Side-chain changes in a minibinder designed against a Rieske domain protein

The target is a Rieske domain-containing protein from Bacteroidota. Its site combines short strands with loops, offering hydrophobic side chains, exposed backbone and several basic residues. All structures and outcomes here come from computer modelling, not from measurement.

Target sequence: MSRYEFLKSLGLGGAALMVLLTSCRQEEVVKPEGPVDFELDMESPDNAVLRMKGGYVVANGVVVARTFHGLLVAATRTCSHQKNNTVVFQDNEFYCPVHGARFDNKGVGLNDYGKKGLRVYKIMPLPDNKIRVFS

The starting design is an 85-residue minibinder: QSELFELLIQLEPEIKDIIEEARANPSAISIEDILFQIFQLIYNRIVDIREENEEEEEESEEFLEYSEIFAEFEEYSDEQLARLQ

Co-folded model of the target and the binder:
């Protein structure tokens, strides 16, 4: 019955590690908070992890993830308190490991470290198995 | 359930188009793809509502309504996908 146990048996931890190793990361440059508008090709091997619940990629300073309910969600990689590019998707939440800030799938803070919230972006399916990520 | 979908269609008319196309061409799109499209429309609306209300200290009625619908649709989607396993 446990959703977490099923997803973990499918290699959720391995998917997160693969995303970390293969993600297109910005260097230590802080991303501006301006508008976002880009496409991801869901058939690209770089984005294959997005077919797995709990999988995520980093593109253009944005964490794009598939939730445990099958939704695609997107949030800024930049943690609000020190502008670190450290936000990941973990346990169906956006998470900043620097101080442990937790955010739900809508960017609403779940603990005191996340109380300022996290910017999120819209996702639209496009033809040819692509998605648009935009503000 | 039909009550949920009637409410969704009133709030997001594009959902009606998705459902009607799926009914007209039942082999053209999977249940997973239908659920994904609907999920993303609800979610995108929530993102817009949050952005419109970011200056307010309390959550708007609209945000609370859509959040409730989102949670209800999550349960519906989970139930449908579990039947495929």
């Amino acid at each position: 019955m446990s959703r977490y146990e099923f997803l973990k048996s499918l290699g959720l931890g391995g998917a997160a590690l693969m995303v970390l190793l293969t993600s297109c990361r910005q260097e230590e440059v802080v991303k501006p908070e301006g508008p976002v508008d880009f496409e991801l090709d869901m058939e690209s091997p770089d984005n294959a992890v997005l077919r797995m619940k709990g999988g995520y990629v980093v593109a253009n300073g944005v964490v794009v993830a598939r939730t445990f309910h099958g939704l695609l969600v997107a949030a800024t990689r930049t943690c609000s308190h020190q502008k670190n590019n450290t936000v990941v998707f973990q346990d169906n939440e956006f998470y900043c490991p620097v101080h442990g800030a937790r955010f739900d799938n809508k960017g609403v803070g779940l603990n005191d470290y996340g109380k300022k919230g996290l910017r999120v972006y819209k996702i639209m399916p496009l033809p040819d198995n692509k998605i648009r990520v935009f503000s | 359930q039909s009550e949920l979908f009637e409410l969704l269609i009133q709030l997001e008319p594009e959902i009606k188009d998705i459902i009607e196309e799926a009914r007209a061409n039942p082999s053209a799109i999977s249940i997973e793809d239908i659920l994904f499209q609907i999920f993303q429309l609800i979610y995108n609306r929530i993102v817009d509502i949050r952005e419109e209300n970011e200056e307010e200290e309390e959550e708007s009625e609209e945000f609370l309504e859509y959040s409730e619908i989102f949670a209800e649709f999550e349960e519906y989607s989970d139930e449908q996908l579990a039947r495929l396993q």

The binder's third helix lies across the target's Leu71 to Val73, Asn105 to Val108 and Val120 to Pro125, while its fourth helix meets His69, Leu71 and Lys106. Each variant is made from and compared with the baseline, the best design up to that point. Mutations are always in the binder.

Gln40 to Ile appears to have little effect on predicted binding, and the baseline stays. The glutamine touches the target's Leu71 and Ile123 and hydrogen bonds to the Leu72 backbone. Isoleucine gives these up for Pro125, and a few neighbouring contacts lapse. The new hydrophobic contact may offset the losses.

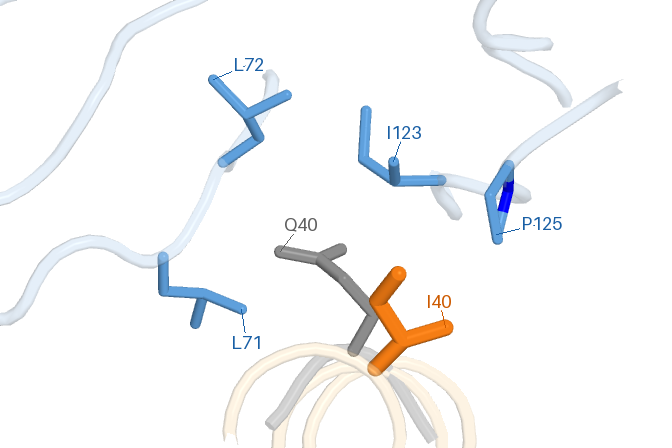
Gln40 to Ile near the target's Leu71, Leu72, Ile123 and Pro125, with the old side chain gray, the new one orange and target residues blue. Dashes in these pictures mark polar contacts in a single prediction; the text follows the consensus of the predictions, so the two can differ.

Between the baseline and the Asp48 to Ser variant, the better predicted binder is the baseline. Aspartate forms a salt bridge with the target's Lys122, which the short, uncharged serine only grazes. Losing that charge pair is the likely cost.

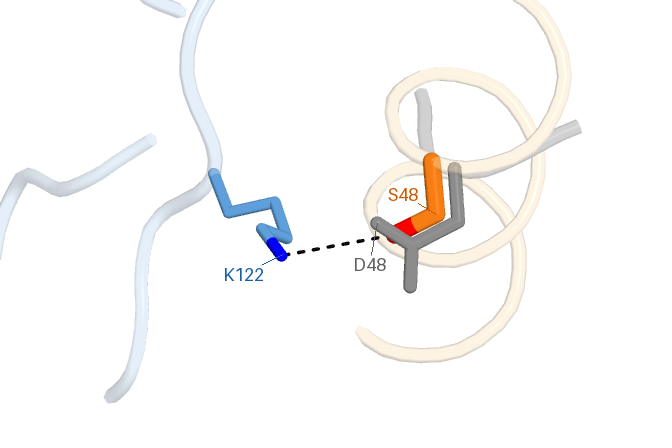
Asp48 to Ser beside the target's Lys122.

Changing Arg50 to Asp sharply decreases predicted affinity. Arginine lies along the target's Lys106, Gly107 and Val108 and hydrogen bonds to the Lys106 backbone. The variant cannot be placed reliably, perhaps because aspartate has neither the reach nor the hydrogen bond donors to replace it.

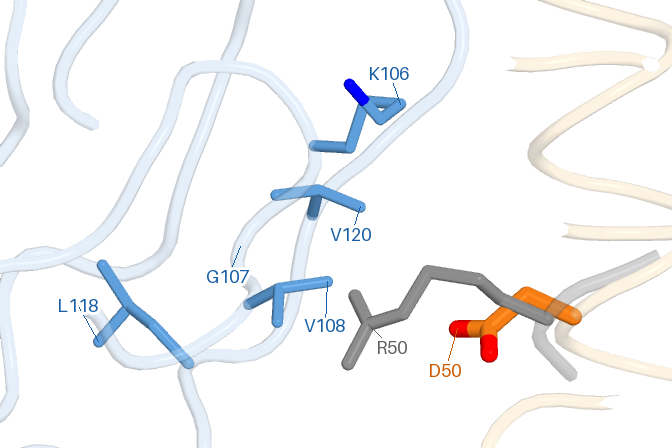
Arg50 to Asp, overlaid on the earlier pose, with the target's Lys106 to Val108, Leu118 and Val120.

For modelled binding, Asn44 to Phe is highly detrimental. Asparagine rests against the target's Lys122 and hydrogen bonds to the Ile123 backbone. A phenyl ring cannot make that bond and may be too bulky, though the variant's position is too uncertain to confirm this.

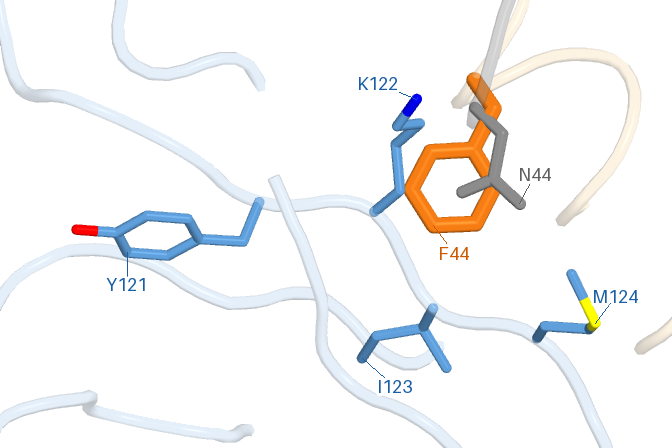
Asn44 to Phe, overlaid on the earlier pose, with the target's Tyr121 to Met124.

Val47 to Gln appears to impair predicted binding severely. Valine nestles against the target's Val120, Tyr121 and Lys122. No dependable binding arrangement emerges with glutamine, suggesting that a longer, polar side chain fits this spot poorly.

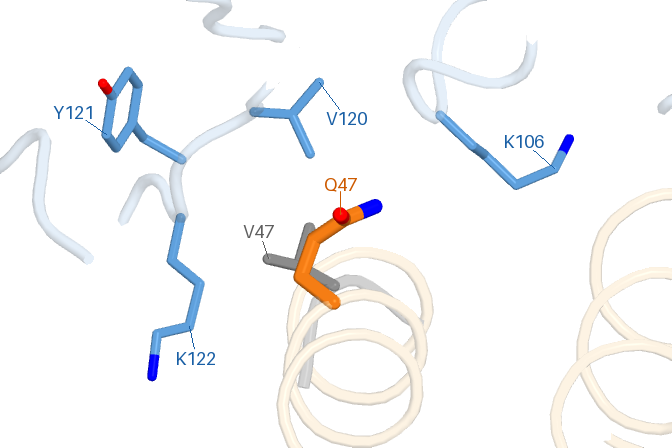
Val47 to Gln near the target's Lys106 and Val120 to Lys122.

Of the baseline and the Gln37 to Met variant, the variant is expected to bind better. Glutamine only brushes the target's Pro125, and methionine makes no consistent target contact, so the contacts do not explain the gain. Met37 is carried forward.

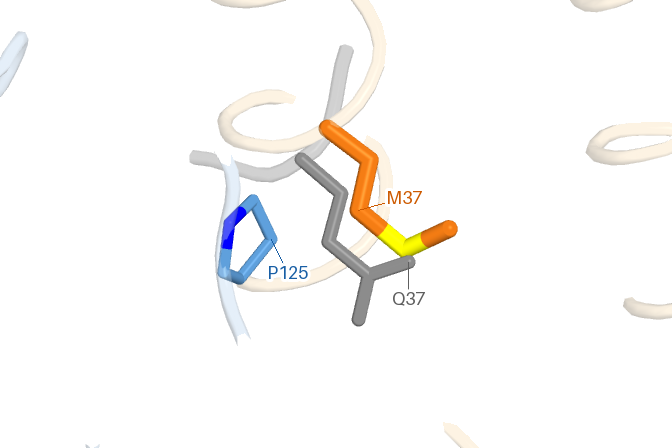
Gln37 to Met near the target's Pro125.

Together, Phe36 to Glu, Val47 to Asp and Arg50 to Trp greatly reduce predicted affinity, leaving the binder's placement unresolved. In the baseline, Phe36 covers the target's Leu72 and Pro125, Val47 meets Val120 to Lys122, and Arg50 bonds to the backbone of Lys106 and now Leu118. Two hydrophobic residues become charged and the arginine is lost, but their separate costs are unknown.

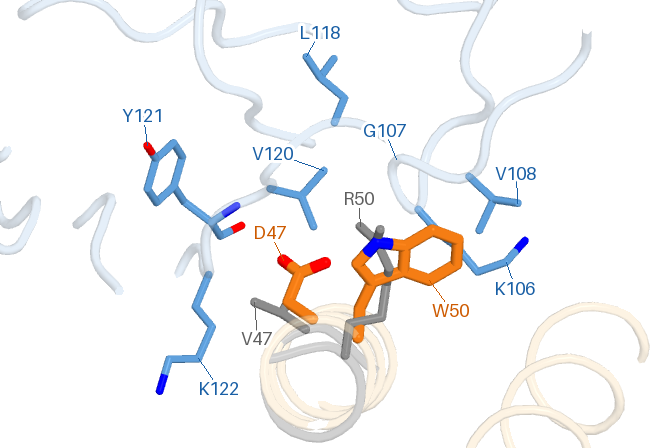
Arg50 to Trp and Val47 to Asp, overlaid on the earlier pose, with the target's Lys106 to Val108 and Val120 to Lys122.

Ser67 to Pro is strongly detrimental to computed binding. In the baseline, this serine sits against the target's Lys106. The variant has no well-defined position on the target, possibly because proline disturbs the fourth helix or crowds the lysine.

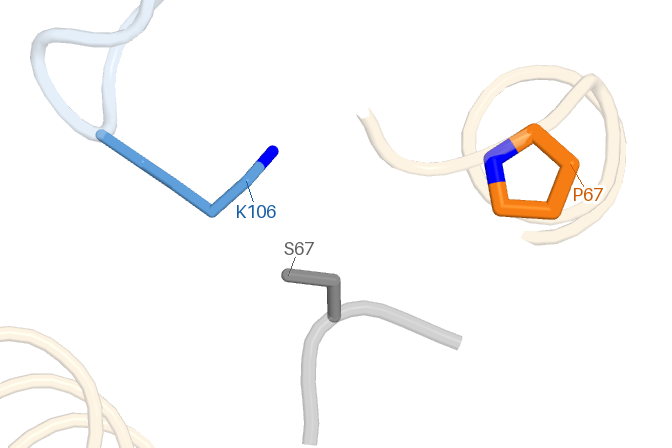
Ser67 to Pro, overlaid on the earlier pose, beside the target's Lys106.

Ser67 to Asp appears to weaken predicted binding greatly. Although an acid might pair with the target's Lys106, which the serine touches, the model finds no reliable complex. Taken with proline, this suggests a snug position suited to a small, neutral, helix-compatible residue.

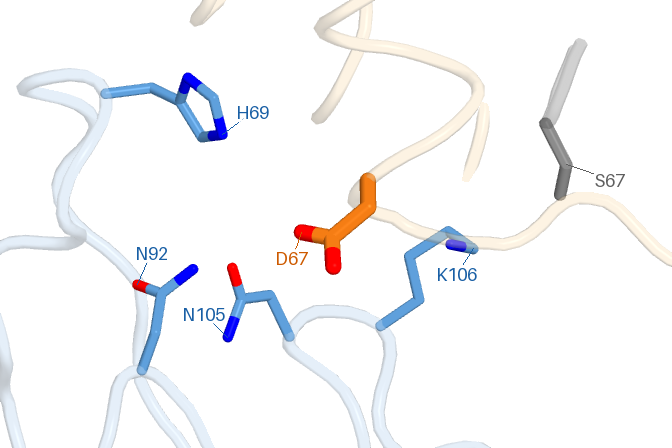
Ser67 to Asp, overlaid on the earlier pose, with the target's His69, Asn92, Asn105 and Lys106.

When a variant combining Ile46 to Trp, Phe63 to Tyr and Asp78 to Tyr is compared with the baseline, the prediction favors the baseline. Trp46 adds the target's Val108 to the existing Lys106 contact, but Tyr63 loses the phenylalanine's hold on both. Tyr78 touches His69 without the aspartate's hydrogen bond. The binder shifts, and its Tyr43 trades a backbone bond at the target's Asn105 for bonds at Ala74 and Tyr121. No one mutation can be singled out.

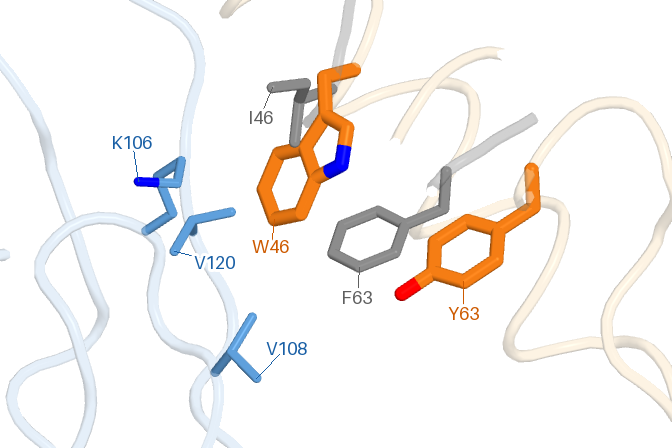
Ile46 to Trp and Phe63 to Tyr near the target's Lys106, Val108 and Val120.

The Glu74 to Leu change markedly decreases expected affinity. Both side chains touch the target's His69, and contacts elsewhere change modestly, including the loss of one between the binder's Arg50 and the target's Lys106. The histidine may prefer an acidic neighbour, but the contacts do not account for so large a drop.

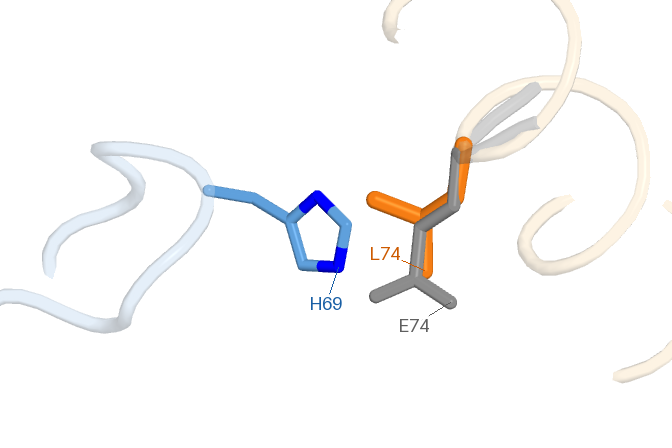
Glu74 to Leu beside the target's His69, with the old binder overlaid on the new pose.

In the model, Phe63 to Leu is very detrimental to binding. The ring lies against the target's Lys106 and Val108, whereas leucine holds neither. Since tyrosine also lost these contacts in the earlier combination, the fit may depend on phenylalanine's particular shape.

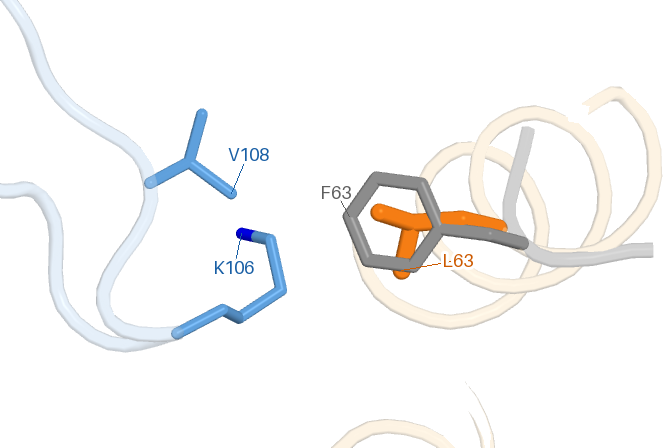
Phe63 to Leu near the target's Lys106 and Val108.

Val47 to Ile, Asp48 to Pro and Phe63 to Val together appear to impair predicted binding heavily, and the resulting placement is uncertain. The set enlarges the residue facing the target's Val120 to Lys122, replaces the Lys122 salt bridge partner with a helix breaker, and removes the ring beside Lys106 and Val108. It does not show whether isoleucine alone would be tolerated.

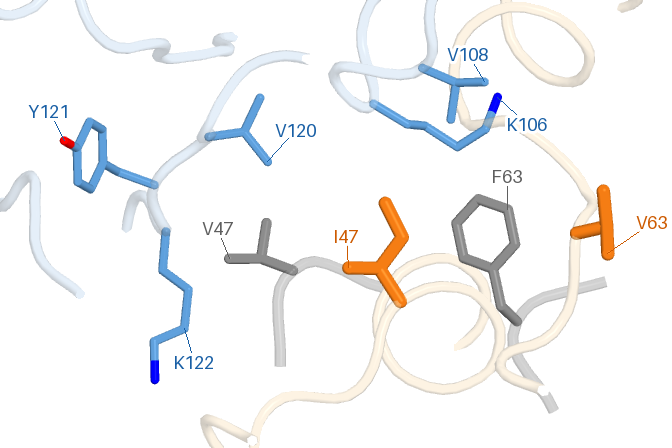
Val47 to Ile and Phe63 to Val, overlaid on the earlier pose, with the target's Lys106, Val108 and Val120 to Lys122.

Between the baseline and a variant with Arg50 to Ala, Glu51 to Phe and Glu74 to Asp, the baseline is by far the better predicted binder. Alanine cannot supply the arginine's backbone bonds, phenylalanine cannot keep Glu51's salt bridge to the target's Arg119, and aspartate shortens the reach toward His69. Any of these could contribute, and the variant yields no trustworthy complex to inspect.

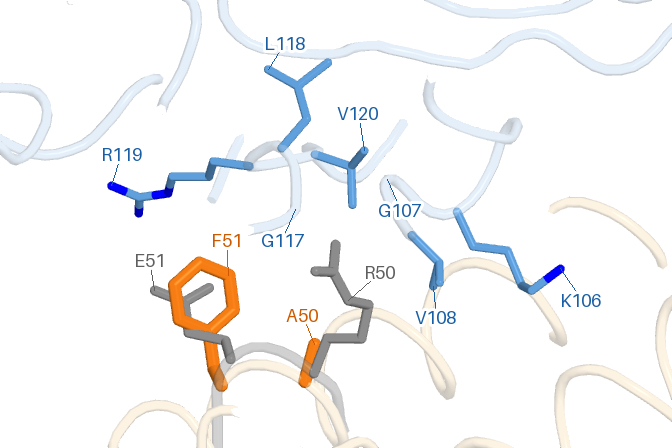
Arg50 to Ala and Glu51 to Phe, overlaid on the earlier pose, with the target's Lys106 to Val108 and Gly117 to Val120.

Combining Glu14 to Thr, Ala24 to Arg and Phe70 to Leu increases predicted affinity. Positions 14 and 24, in the second helix, have no persistent target contact before or after. Leu70 keeps the phenylalanine's contact with the target's Leu71, while the binder's Gln40 shifts its packing from Leu71 to Leu72. These small differences do not identify the source of the gain. All three mutations join the baseline.

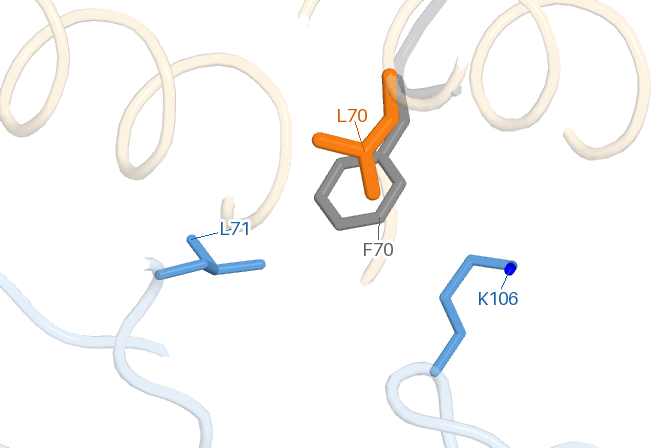
Phe70 to Leu near the target's Leu71 and Lys106, with the old binder overlaid on the new pose.

For predicted binding, Tyr43 to Leu is highly detrimental. Tyrosine spans the target's Leu71, Val73, Asn105 and Lys106 and hydrogen bonds to the Asn105 backbone. Leucine retains only Leu71, and the binder moves, which suggests that the ring and hydroxyl anchor the helix.

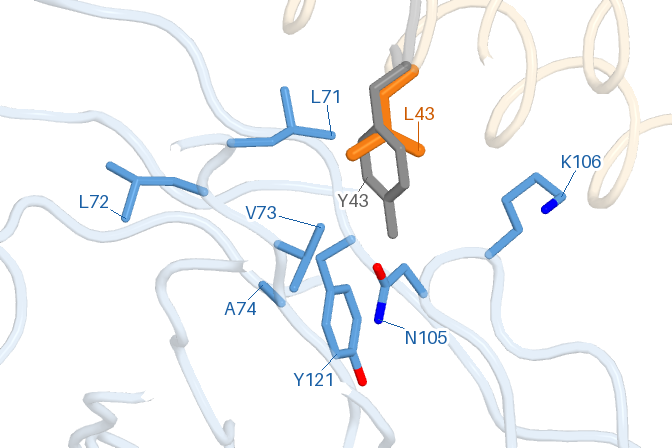
Tyr43 to Leu with the target's Leu71 to Ala74, Asn105, Lys106 and Tyr121.

Phe39 to Gly appears to improve predicted binding. Phenylalanine contacts the target's His69 and Leu71, while glycine only skims Leu71. However, the binder's Phe36 now reaches Leu71, its Leu41 meets Met124, and its Gln40 gains a bond to the Ile123 backbone. Gln40 loses its packing against Ile123, and Tyr43 against Leu71. Removing the ring may let the helix settle more favorably. Gly39 is kept.

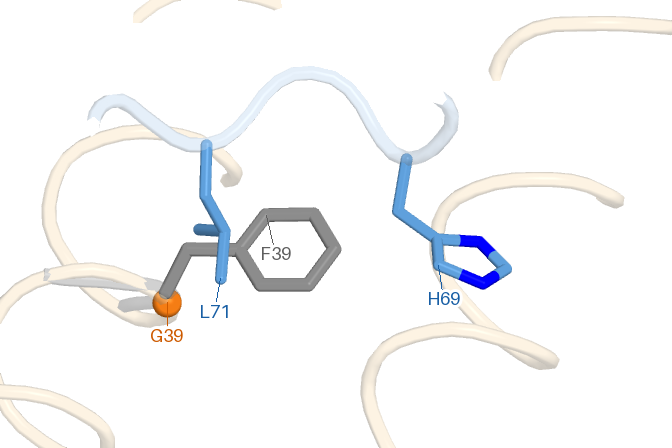
Phe39 to Gly near the target's His69 and Leu71.

The best design overall carries Thr14, Arg24, Met37, Gly39 and Leu70. It is predicted to bind far better than the start, with a confidently modelled interface in which Met37 now touches the target's Pro125.

Final sequence: QSELFELLIQLEPTIKDIIEEARRNPSAISIEDILFMIGQLIYNRIVDIREENEEEEEESEEFLEYSEILAEFEEYSDEQLARLQ

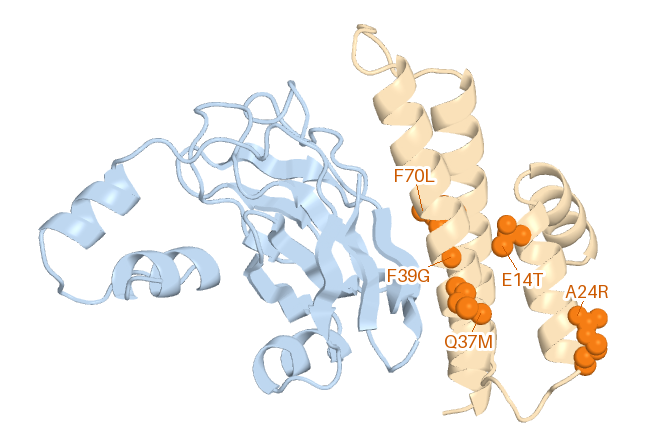
The final complex, with the target pale blue, the binder pale orange and side chains that differ from the start as orange spheres.

The predictions favor a binder whose third helix pairs close packing with bonds to the target's exposed backbone. That means tyrosine at 43 beside Val73 and Asn105, a small amide at 44 for Ile123, a compact hydrophobe at 47 against Val120 to Lys122, and arginine at 50 for Lys106 and Leu118. An acid at 48 suits Lys122. The fourth helix does best with phenylalanine at 63 and serine at 67 beside Lys106, and glutamate at 74 near His69. Phe36 and Glu51 also make contacts, but neither is tested alone.

Position 40 accepts glutamine or isoleucine, 37 favors methionine over glutamine, and large rings appear unnecessary at 39 and 70. The predictions argue against bulk at 44, polar residues at 47, loss of the charges at 48, 50 or 74, leucine in place of the rings at 43 and 63, and proline or aspartate at 67.